# Editing a nanobody against a Pedobacter N-acetyltransferase

The target was an N-acetyltransferase from Pedobacter, or possibly one domain of it.

Target sequence: MIEVRFENNIAPVAFNLYDGGSKIGEMIVEITDGNLKVYHTEIDENQEGKGYAKKLMDAMINHCRTESLKVIPLCTYVALQFKRHPDVYNDIWNKDIKPSF

Starting nanobody, numbered sequentially along the chain: QVQLVESGGGLAQAGGSLRLSCAASGRTSSLKASAWFRQPPGKEREFVAAGIRSGGSTYYADSVKGRFTISRDNAKNTVYLQMNSLKPEDTAVYYCAAGFPEENDPLSGYVYWGQGTQVTVSS

Folding the sequences together gives this model.
Amino acid sequence: MIEVRFENNIAPVAFNLYDGGSKIGEMIVEITDGNLKVYHTEIDENQEGKGYAKKLMDAMINHCRTESLKVIPLCTYVALQFKRHPDVYNDIWNKDIKPSF
Amino acid sequence: QVQLVESGGGLAQAGGSLRLSCAASGRTSSLKASAWFRQPPGKEREFVAAGIRSGGSTYYADSVKGRFTISRDNAKNTVYLQMNSLKPEDTAVYYCAAGFPEENDPLSGYVYWGQGTQVTVSS
């Protein structure tokens, strides 16, 4: 069973992707001052190409919309999704802080 | 998941040297940087040194420049802090940290932390 869990009780704060209790991916974040910074998105190498990074992205976006957070995309995956789909993410994209890449 | 374990702390005399080690295990290949922070008695935790994995850039707090050196052994997944010319003011709990700082902001984005190792420098 594929599921995403938001885990905020143990550092680092992350959205973690599980397959039957095994962690197979992560999106590491920091929440401060009404913003969610996304530092890193990773799927285990043997699990790539299955749309799993999108599952992490969708979970993070749903969380931010529910909690009224803006997203600062400091990882290349999320930054690219925002750039490719501005009509989908413009409501939550914090453009005031830009990544160095 | 990344775990960081510090070692090498202890008692030193002023002017002496210590070498701290930080062994990393788990999903370490995507980390962008490692750093050392310290918390002196009764004070807030402060930055000591950072090593950026890409390009090999290093950064140091002014109070330790020229005395401390951060280095990395990639084969052992271990980061070191060589501390020379120790002063009583260097007494602190030293923490290893790792994470995903932006290249132009080496002081933030550390999301993994060790439990710390005590360094005590007597006069």

All structures and effects on binding described here were computed, and none was measured in an experiment.

## 1. E102D and G109Q

In the binder's CDR3 loop, Glu102 lay against target Leu74 and hydrogen-bonded to target Ser100, while Gly109 grazed target Tyr39. The variant was inferior by the score. Asp102 kept the hydrogen bonds but left Leu74, and Gln109 reached Tyr39 and Leu74. Binder Ser30, Phe100 and Val111 each lost a partner, suggesting that the new contacts came at the cost of the wider fit.

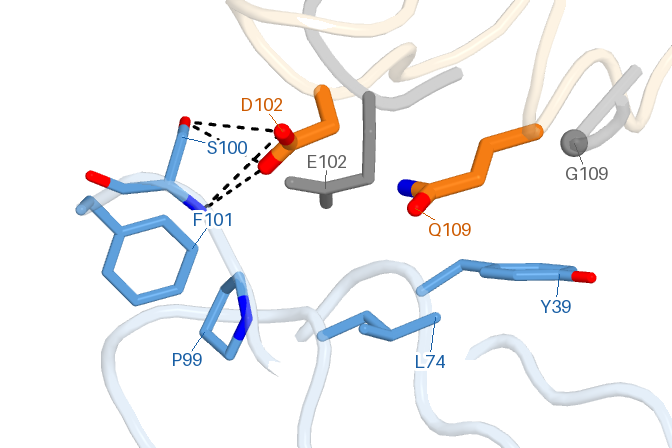
E102D and G109Q near target Tyr39, Leu74 and Ser100, with old side chains gray, new ones orange and target residues blue. Only one of the repeated predictions is pictured each time, with dashes for its possible hydrogen bonds; a bond that most other predictions lack is treated as absent in the text.

## 2. F100L and G109S

Binder Phe100 rested on Ile28, Tyr39 and His40 in the target's strands, with binder Gly109 at the edge of Tyr39. The edits were predicted to be severely damaging. No reliable pose emerged. Leucine may have covered the strands less well than a flat ring, or serine may have crowded the loop.

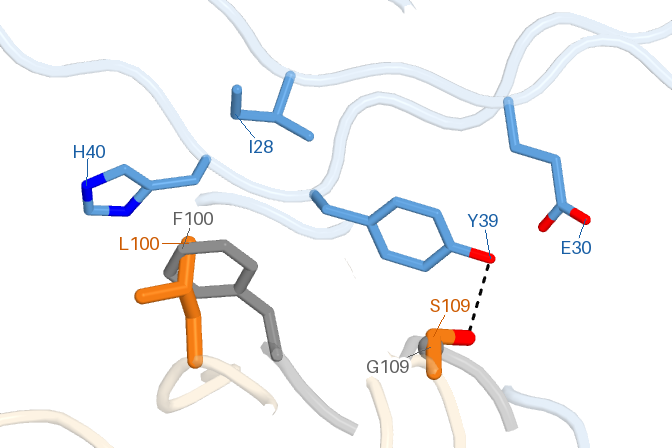
F100L and G109S beside target Ile28, Tyr39 and His40.

## 3. E102L and S108E

Binder Glu102 engaged target Leu74 and Ser100, whereas Ser108, also in CDR3, had no lasting partner. The modelled interface improved, and this variant became the current lead.

Leu102 gave up the hydrogen bonds and nestled against target Leu74 and Pro99, a nonpolar pair suited to its side chain. Glu108 lay along target Lys37 and Tyr39, forming a salt bridge with the first and a hydrogen bond with the second. These gains apparently outweighed the like charge of nearby target Glu30, though neither edit was tested alone.

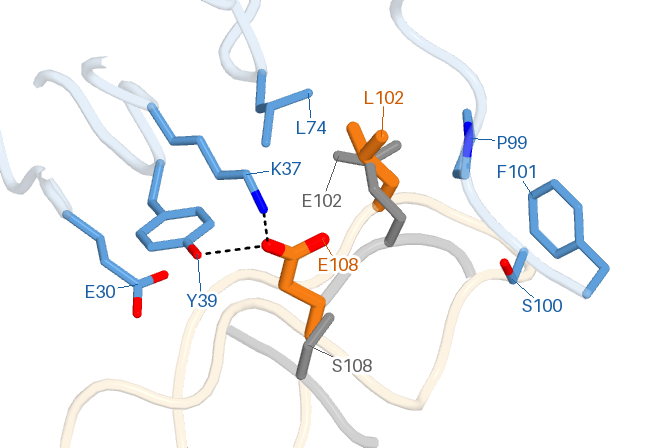
E102L and S108E among target Glu30, Lys37, Tyr39, Leu74 and Pro99.

## 4. R27Y and P106N

Arg27, in the binder's CDR1, formed salt bridges with target Glu42 and Asp44 despite lying near target Lys23. Binder Pro106 made no consistent contact. The modelled interface deteriorated sharply. Tyr27 only brushed Glu42, and Asn106 found no partner. Losing the positive charge beside the acidic pair was a likely cause.

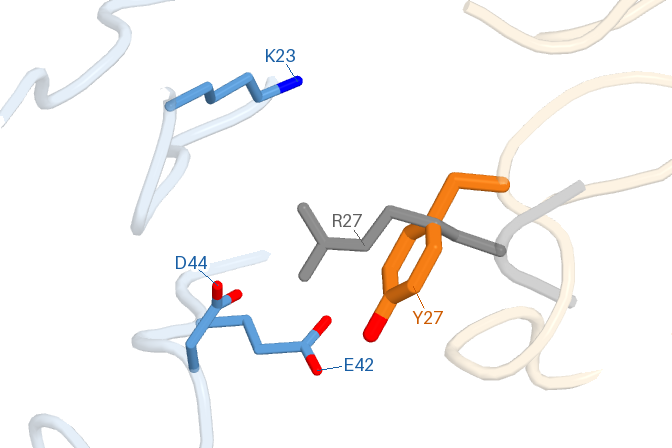
R27Y near target Lys23, Glu42 and Asp44.

## 5. S30K and D105F

Binder Ser30, in CDR1, hydrogen-bonded to target Glu42, and Asp105 in CDR3 had no regular partner. The edits were predicted to be tolerated, without a gain, and were not kept. Lys30 scarcely reached Glu42 despite its opposite charge, while Phe105 met target Pro99. A lost bond and a new nonpolar contact may have cancelled out.

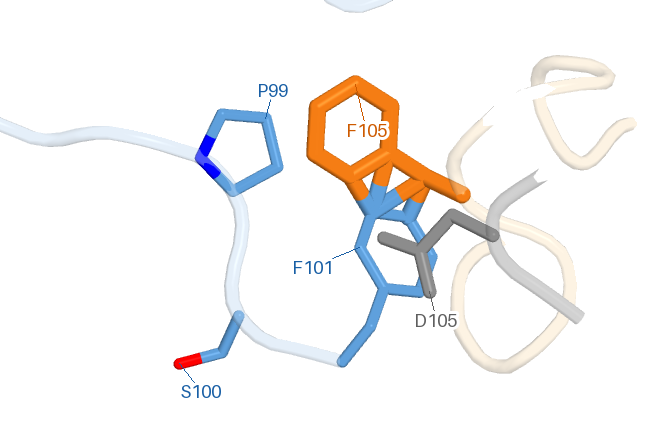
D105F beside target Pro99, Ser100 and Phe101.

## 6. S30A and F100Y

In the current lead, Ser30 bonded to target Glu42 and Phe100 covered target Ile28 and His40. By the score, the variant was inferior. Ala30 lacked the bonding hydroxyl, and Tyr100 exchanged Ile28 for target Tyr39. Binder Glu108 also lost its hydrogen bond to Tyr39, so the altered ring may have unsettled its neighbours.

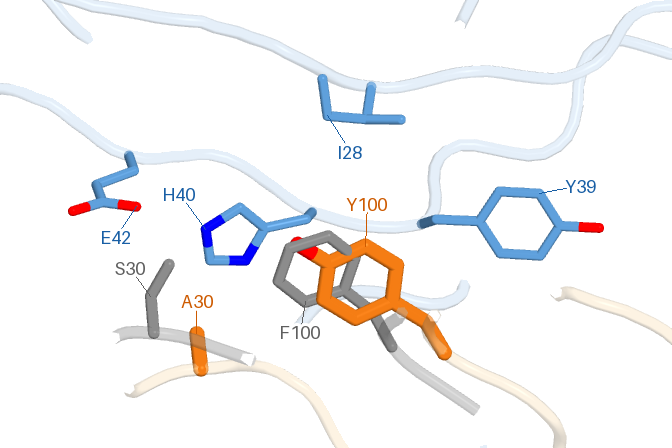
F100Y and S30A with target Ile28, Tyr39, His40 and Glu42.

## 7. L102E and P106I

Binder Leu102 sat against target Leu74 and Pro99, while Pro106 had no stable contact. Restoring the starting glutamate alongside Ile106 was predicted to be damaging. Glu102 regained its hydrogen bonds to target Ser100 but did not hold Leu74, and binder Glu108 lost target Tyr39. Ile106 engaged nothing, hinting that nonpolar contact at 102 mattered more than hydrogen bonding.

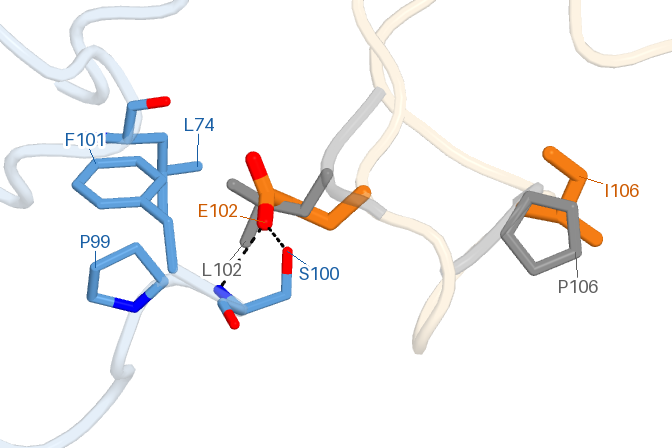
L102E and P106I near target Leu74, Pro99 and Ser100.

## 8. N104S and D105N

Binder Asn104 only skimmed target Ser100, and Asp105 had no persistent partner. The score was essentially unchanged, and the current lead stayed. Ser104 and Asn105 were just as peripheral, which probably explains why even removing a charge mattered little.

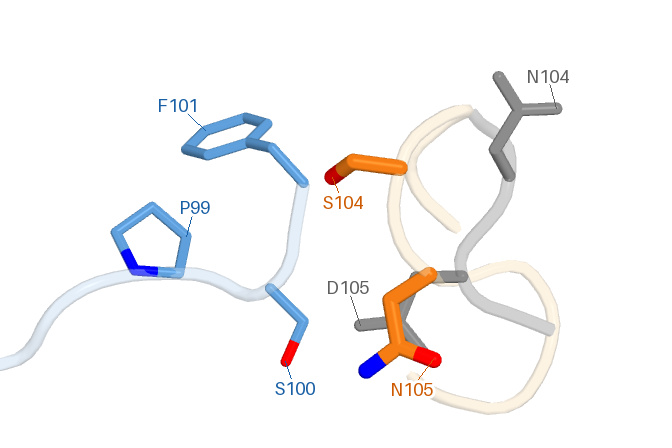
N104S and D105N near target Pro99, Ser100 and Phe101.

## 9. S30I and V111A

Binder Ser30 bonded to target Glu42, and Val111 in CDR3 fitted against target Pro12, Ile28 and Tyr39. The variant was far inferior by the score. Its placement was uncertain, so no new contacts could be assigned. Alanine plausibly left the hydrophobic patch underfilled, while isoleucine could not replace serine's hydrogen bond.

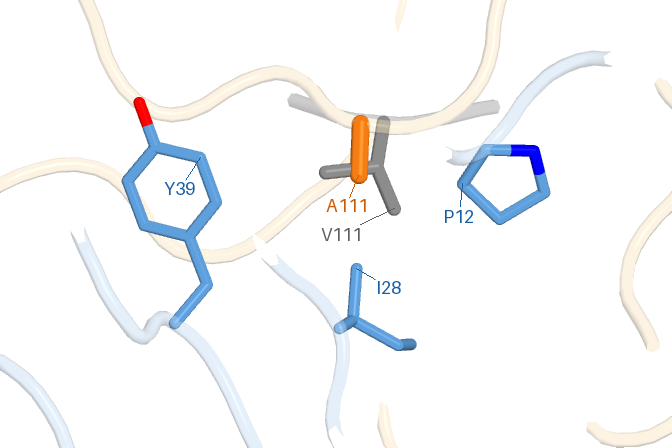
V111A beside target Pro12, Ile28 and Tyr39.

## 10. N104S and P106V

Binder Asn104 lay at the fringe of target Ser100, and Pro106 made no sustained contact. The pair was predicted to be advantageous and joined E102L and S108E in the current lead.

Ser104 remained marginal and Val106 had no steady partner, so their contacts did not explain the gain. Because N104S had also appeared in the neutral variant 8, a change in loop shape from Val106 was plausible but unproven. Merely removing proline had not sufficed in variants 4 and 7, where contact residues also changed.

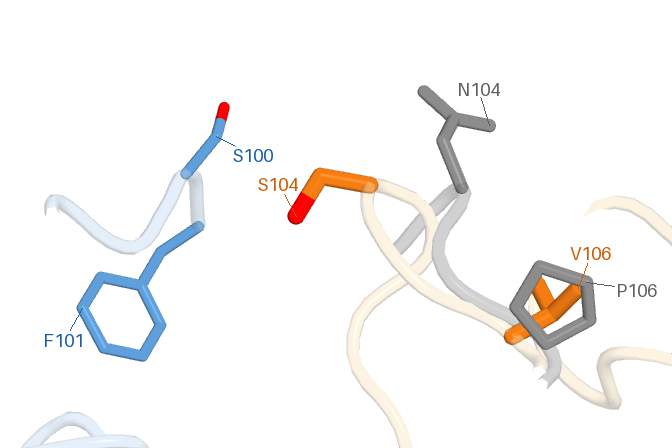
N104S and P106V near target Ser100 and Phe101.

## 11. S30P and F100W

Binder Ser30 still bonded to target Glu42, and Phe100 lay over target Ile28 and His40. A large deterioration of the modelled interface followed. Pro30 lost touch with the target. Trp100 added target Tyr39, but Leu102 lost a contact it made with target Phe101 in the current lead. The larger ring may have displaced CDR3, or proline may have distorted CDR1.

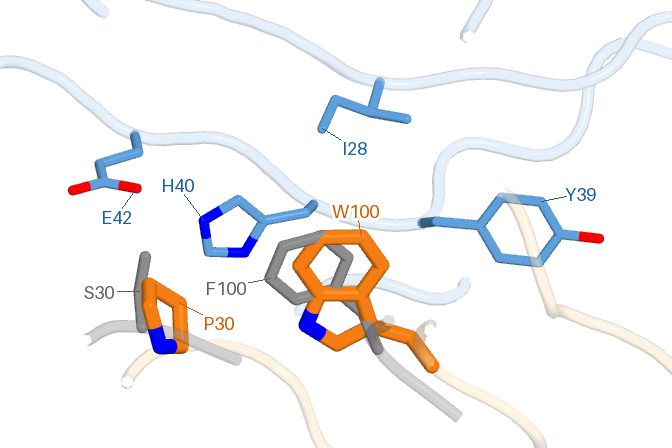
F100W and S30P with target Ile28, Tyr39, His40 and Glu42.

## 12. L102N and S104D

Binder Leu102 touched target Leu74, Pro99 and Phe101, while Ser104 grazed target Ser100. The edits were predicted to be highly damaging. Asn102 kept only a glancing contact with Leu74, and Asp104 had no stable one. Although close to leucine in size, a polar amide probably suited this hydrophobic cluster poorly.

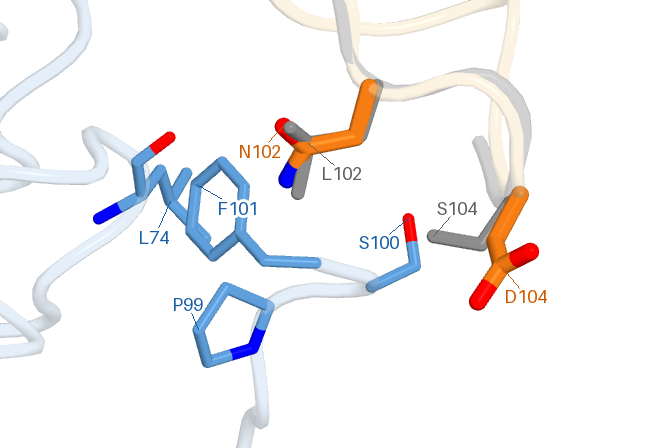
L102N and S104D near target Leu74, Pro99, Ser100 and Phe101.

## 13. S30Y and L102M

Binder Ser30 bonded to target Glu42, and Leu102 occupied the cluster around target Leu74. The modelled interface deteriorated greatly. Tyr30 leaned on target His40, Met102 met target Ile97 instead of the cluster, and binder Arg27 lost its salt bridge to target Asp44. Either longer side chain could have shifted the pose.

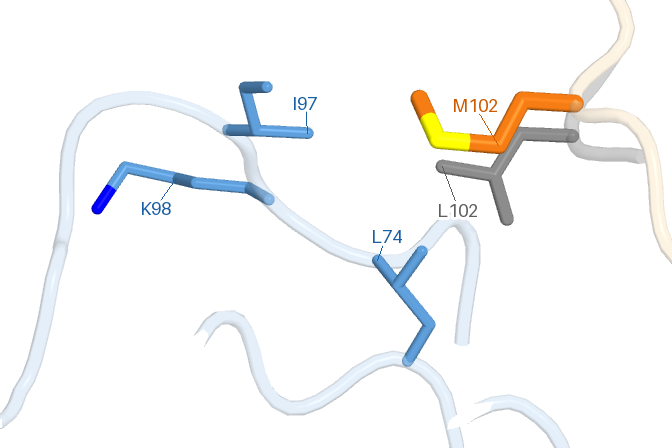
L102M near target Leu74, Ile97 and Lys98, with the old binder laid onto the new pose.

## 14. R27Q and V111A

Binder Arg27 paired with target Glu42 and Asp44, and Val111 contacted target Pro12, Ile28 and Tyr39. The result was much inferior by the score. As with the earlier V111A variant, the complex could not be modelled with confidence. Lost charge and reduced nonpolar bulk may both have contributed.

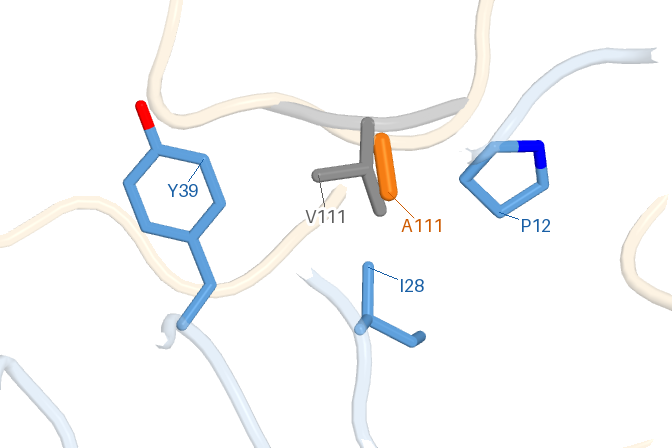
V111A near target Pro12, Ile28 and Tyr39, with the variant laid onto the earlier design's pose.

## 15. L102W and G109S

Binder Leu102 lay among target Leu74, Pro99 and Phe101, and Gly109 lightly touched target Tyr39. Severe damage was predicted. No dependable arrangement was found. Tryptophan may have been too bulky, but G109S had accompanied the same uncertainty in variant 2 and could also have been responsible.

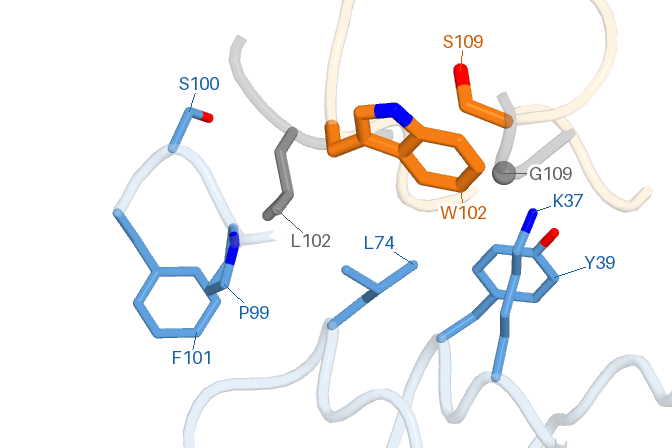
L102W and G109S with target Tyr39, Leu74, Pro99 and Phe101.

## 16. L102G and S104P

Binder Leu102 contacted the target's Leu74 cluster, with Ser104 just reaching target Ser100. The score placed this variant far below the current lead. Gly102 made only a backbone hydrogen bond to Ser100, Pro104 had no lasting contact, and binder Glu108 lost its bond to target Tyr39. The backbone bond apparently could not replace leucine's packing, and proline may have strained the loop.

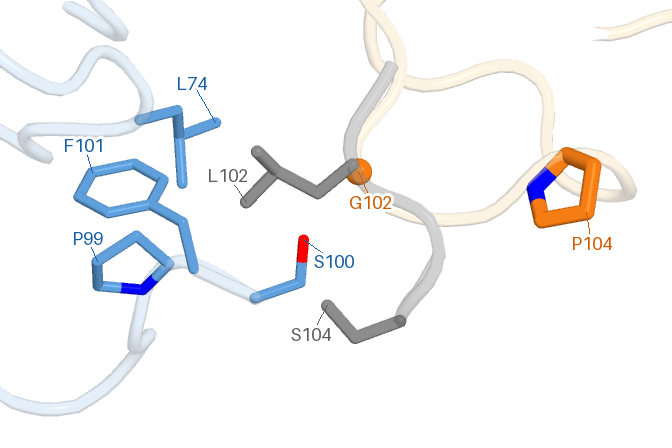
L102G and S104P near target Leu74, Pro99, Ser100 and Phe101.

## 17. F100A and G109S

Binder Phe100 rested on target Ile28 and His40, and Gly109 bordered target Tyr39. The edits were predicted to be strongly damaging. The binding geometry was unresolved. Removing the ring probably left the strands uncovered, although its effect could not be separated from that of G109S.

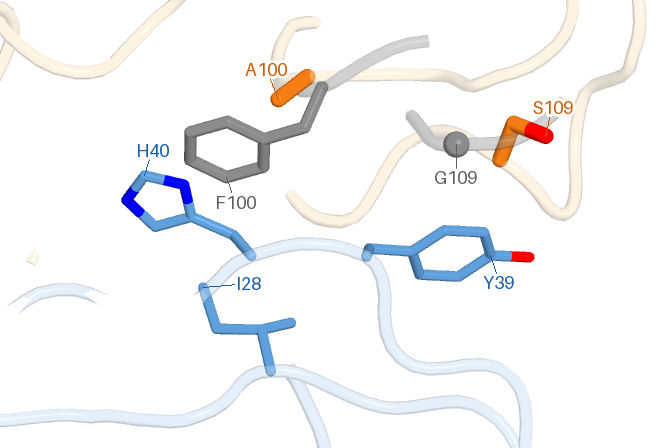
F100A and G109S near target Ile28, Tyr39 and His40, with the variant laid onto the earlier design's pose.

## What the target wants from a binder

The best design was variant 10, carrying E102L, N104S, P106V and S108E. It was far superior to the start by the score, and its interface was predicted with confidence.

Final sequence: QVQLVESGGGLAQAGGSLRLSCAASGRTSSLKASAWFRQPPGKEREFVAAGIRSGGSTYYADSVKGRFTISRDNAKNTVYLQMNSLKPEDTAVYYCAAGFPLESDVLEGYVYWGQGTQVTVSS

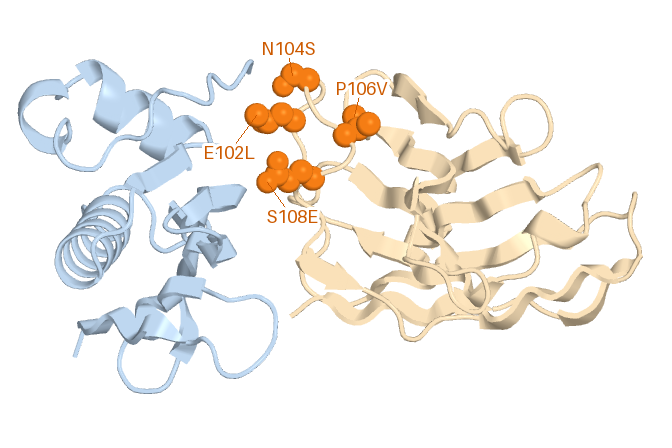
The final complex, with the target pale blue, the binder pale orange and side chains that differ from the start as orange spheres.

The predictions favored closely fitting nonpolar side chains in CDR3: Phe100 on target Ile28 and His40, Leu102 among target Leu74, Pro99 and Phe101, and Val111 on target Pro12, Ile28 and Tyr39, with Tyr112 also meeting Pro12. Around these they favored complementary polar groups: Arg27 for target Glu42 and Asp44, Ser30 for Glu42, and Glu108 for target Lys37 and Tyr39. Binder positions 104 to 106 made little contact and offered room for change.

The predictions disfavored variants that removed the charge at binder position 27, replaced Phe100 or Gly109, shrank Val111, or exchanged Leu102 for a polar, longer or smaller residue. Because every variant paired its edits, these preferences for single positions remain inferences.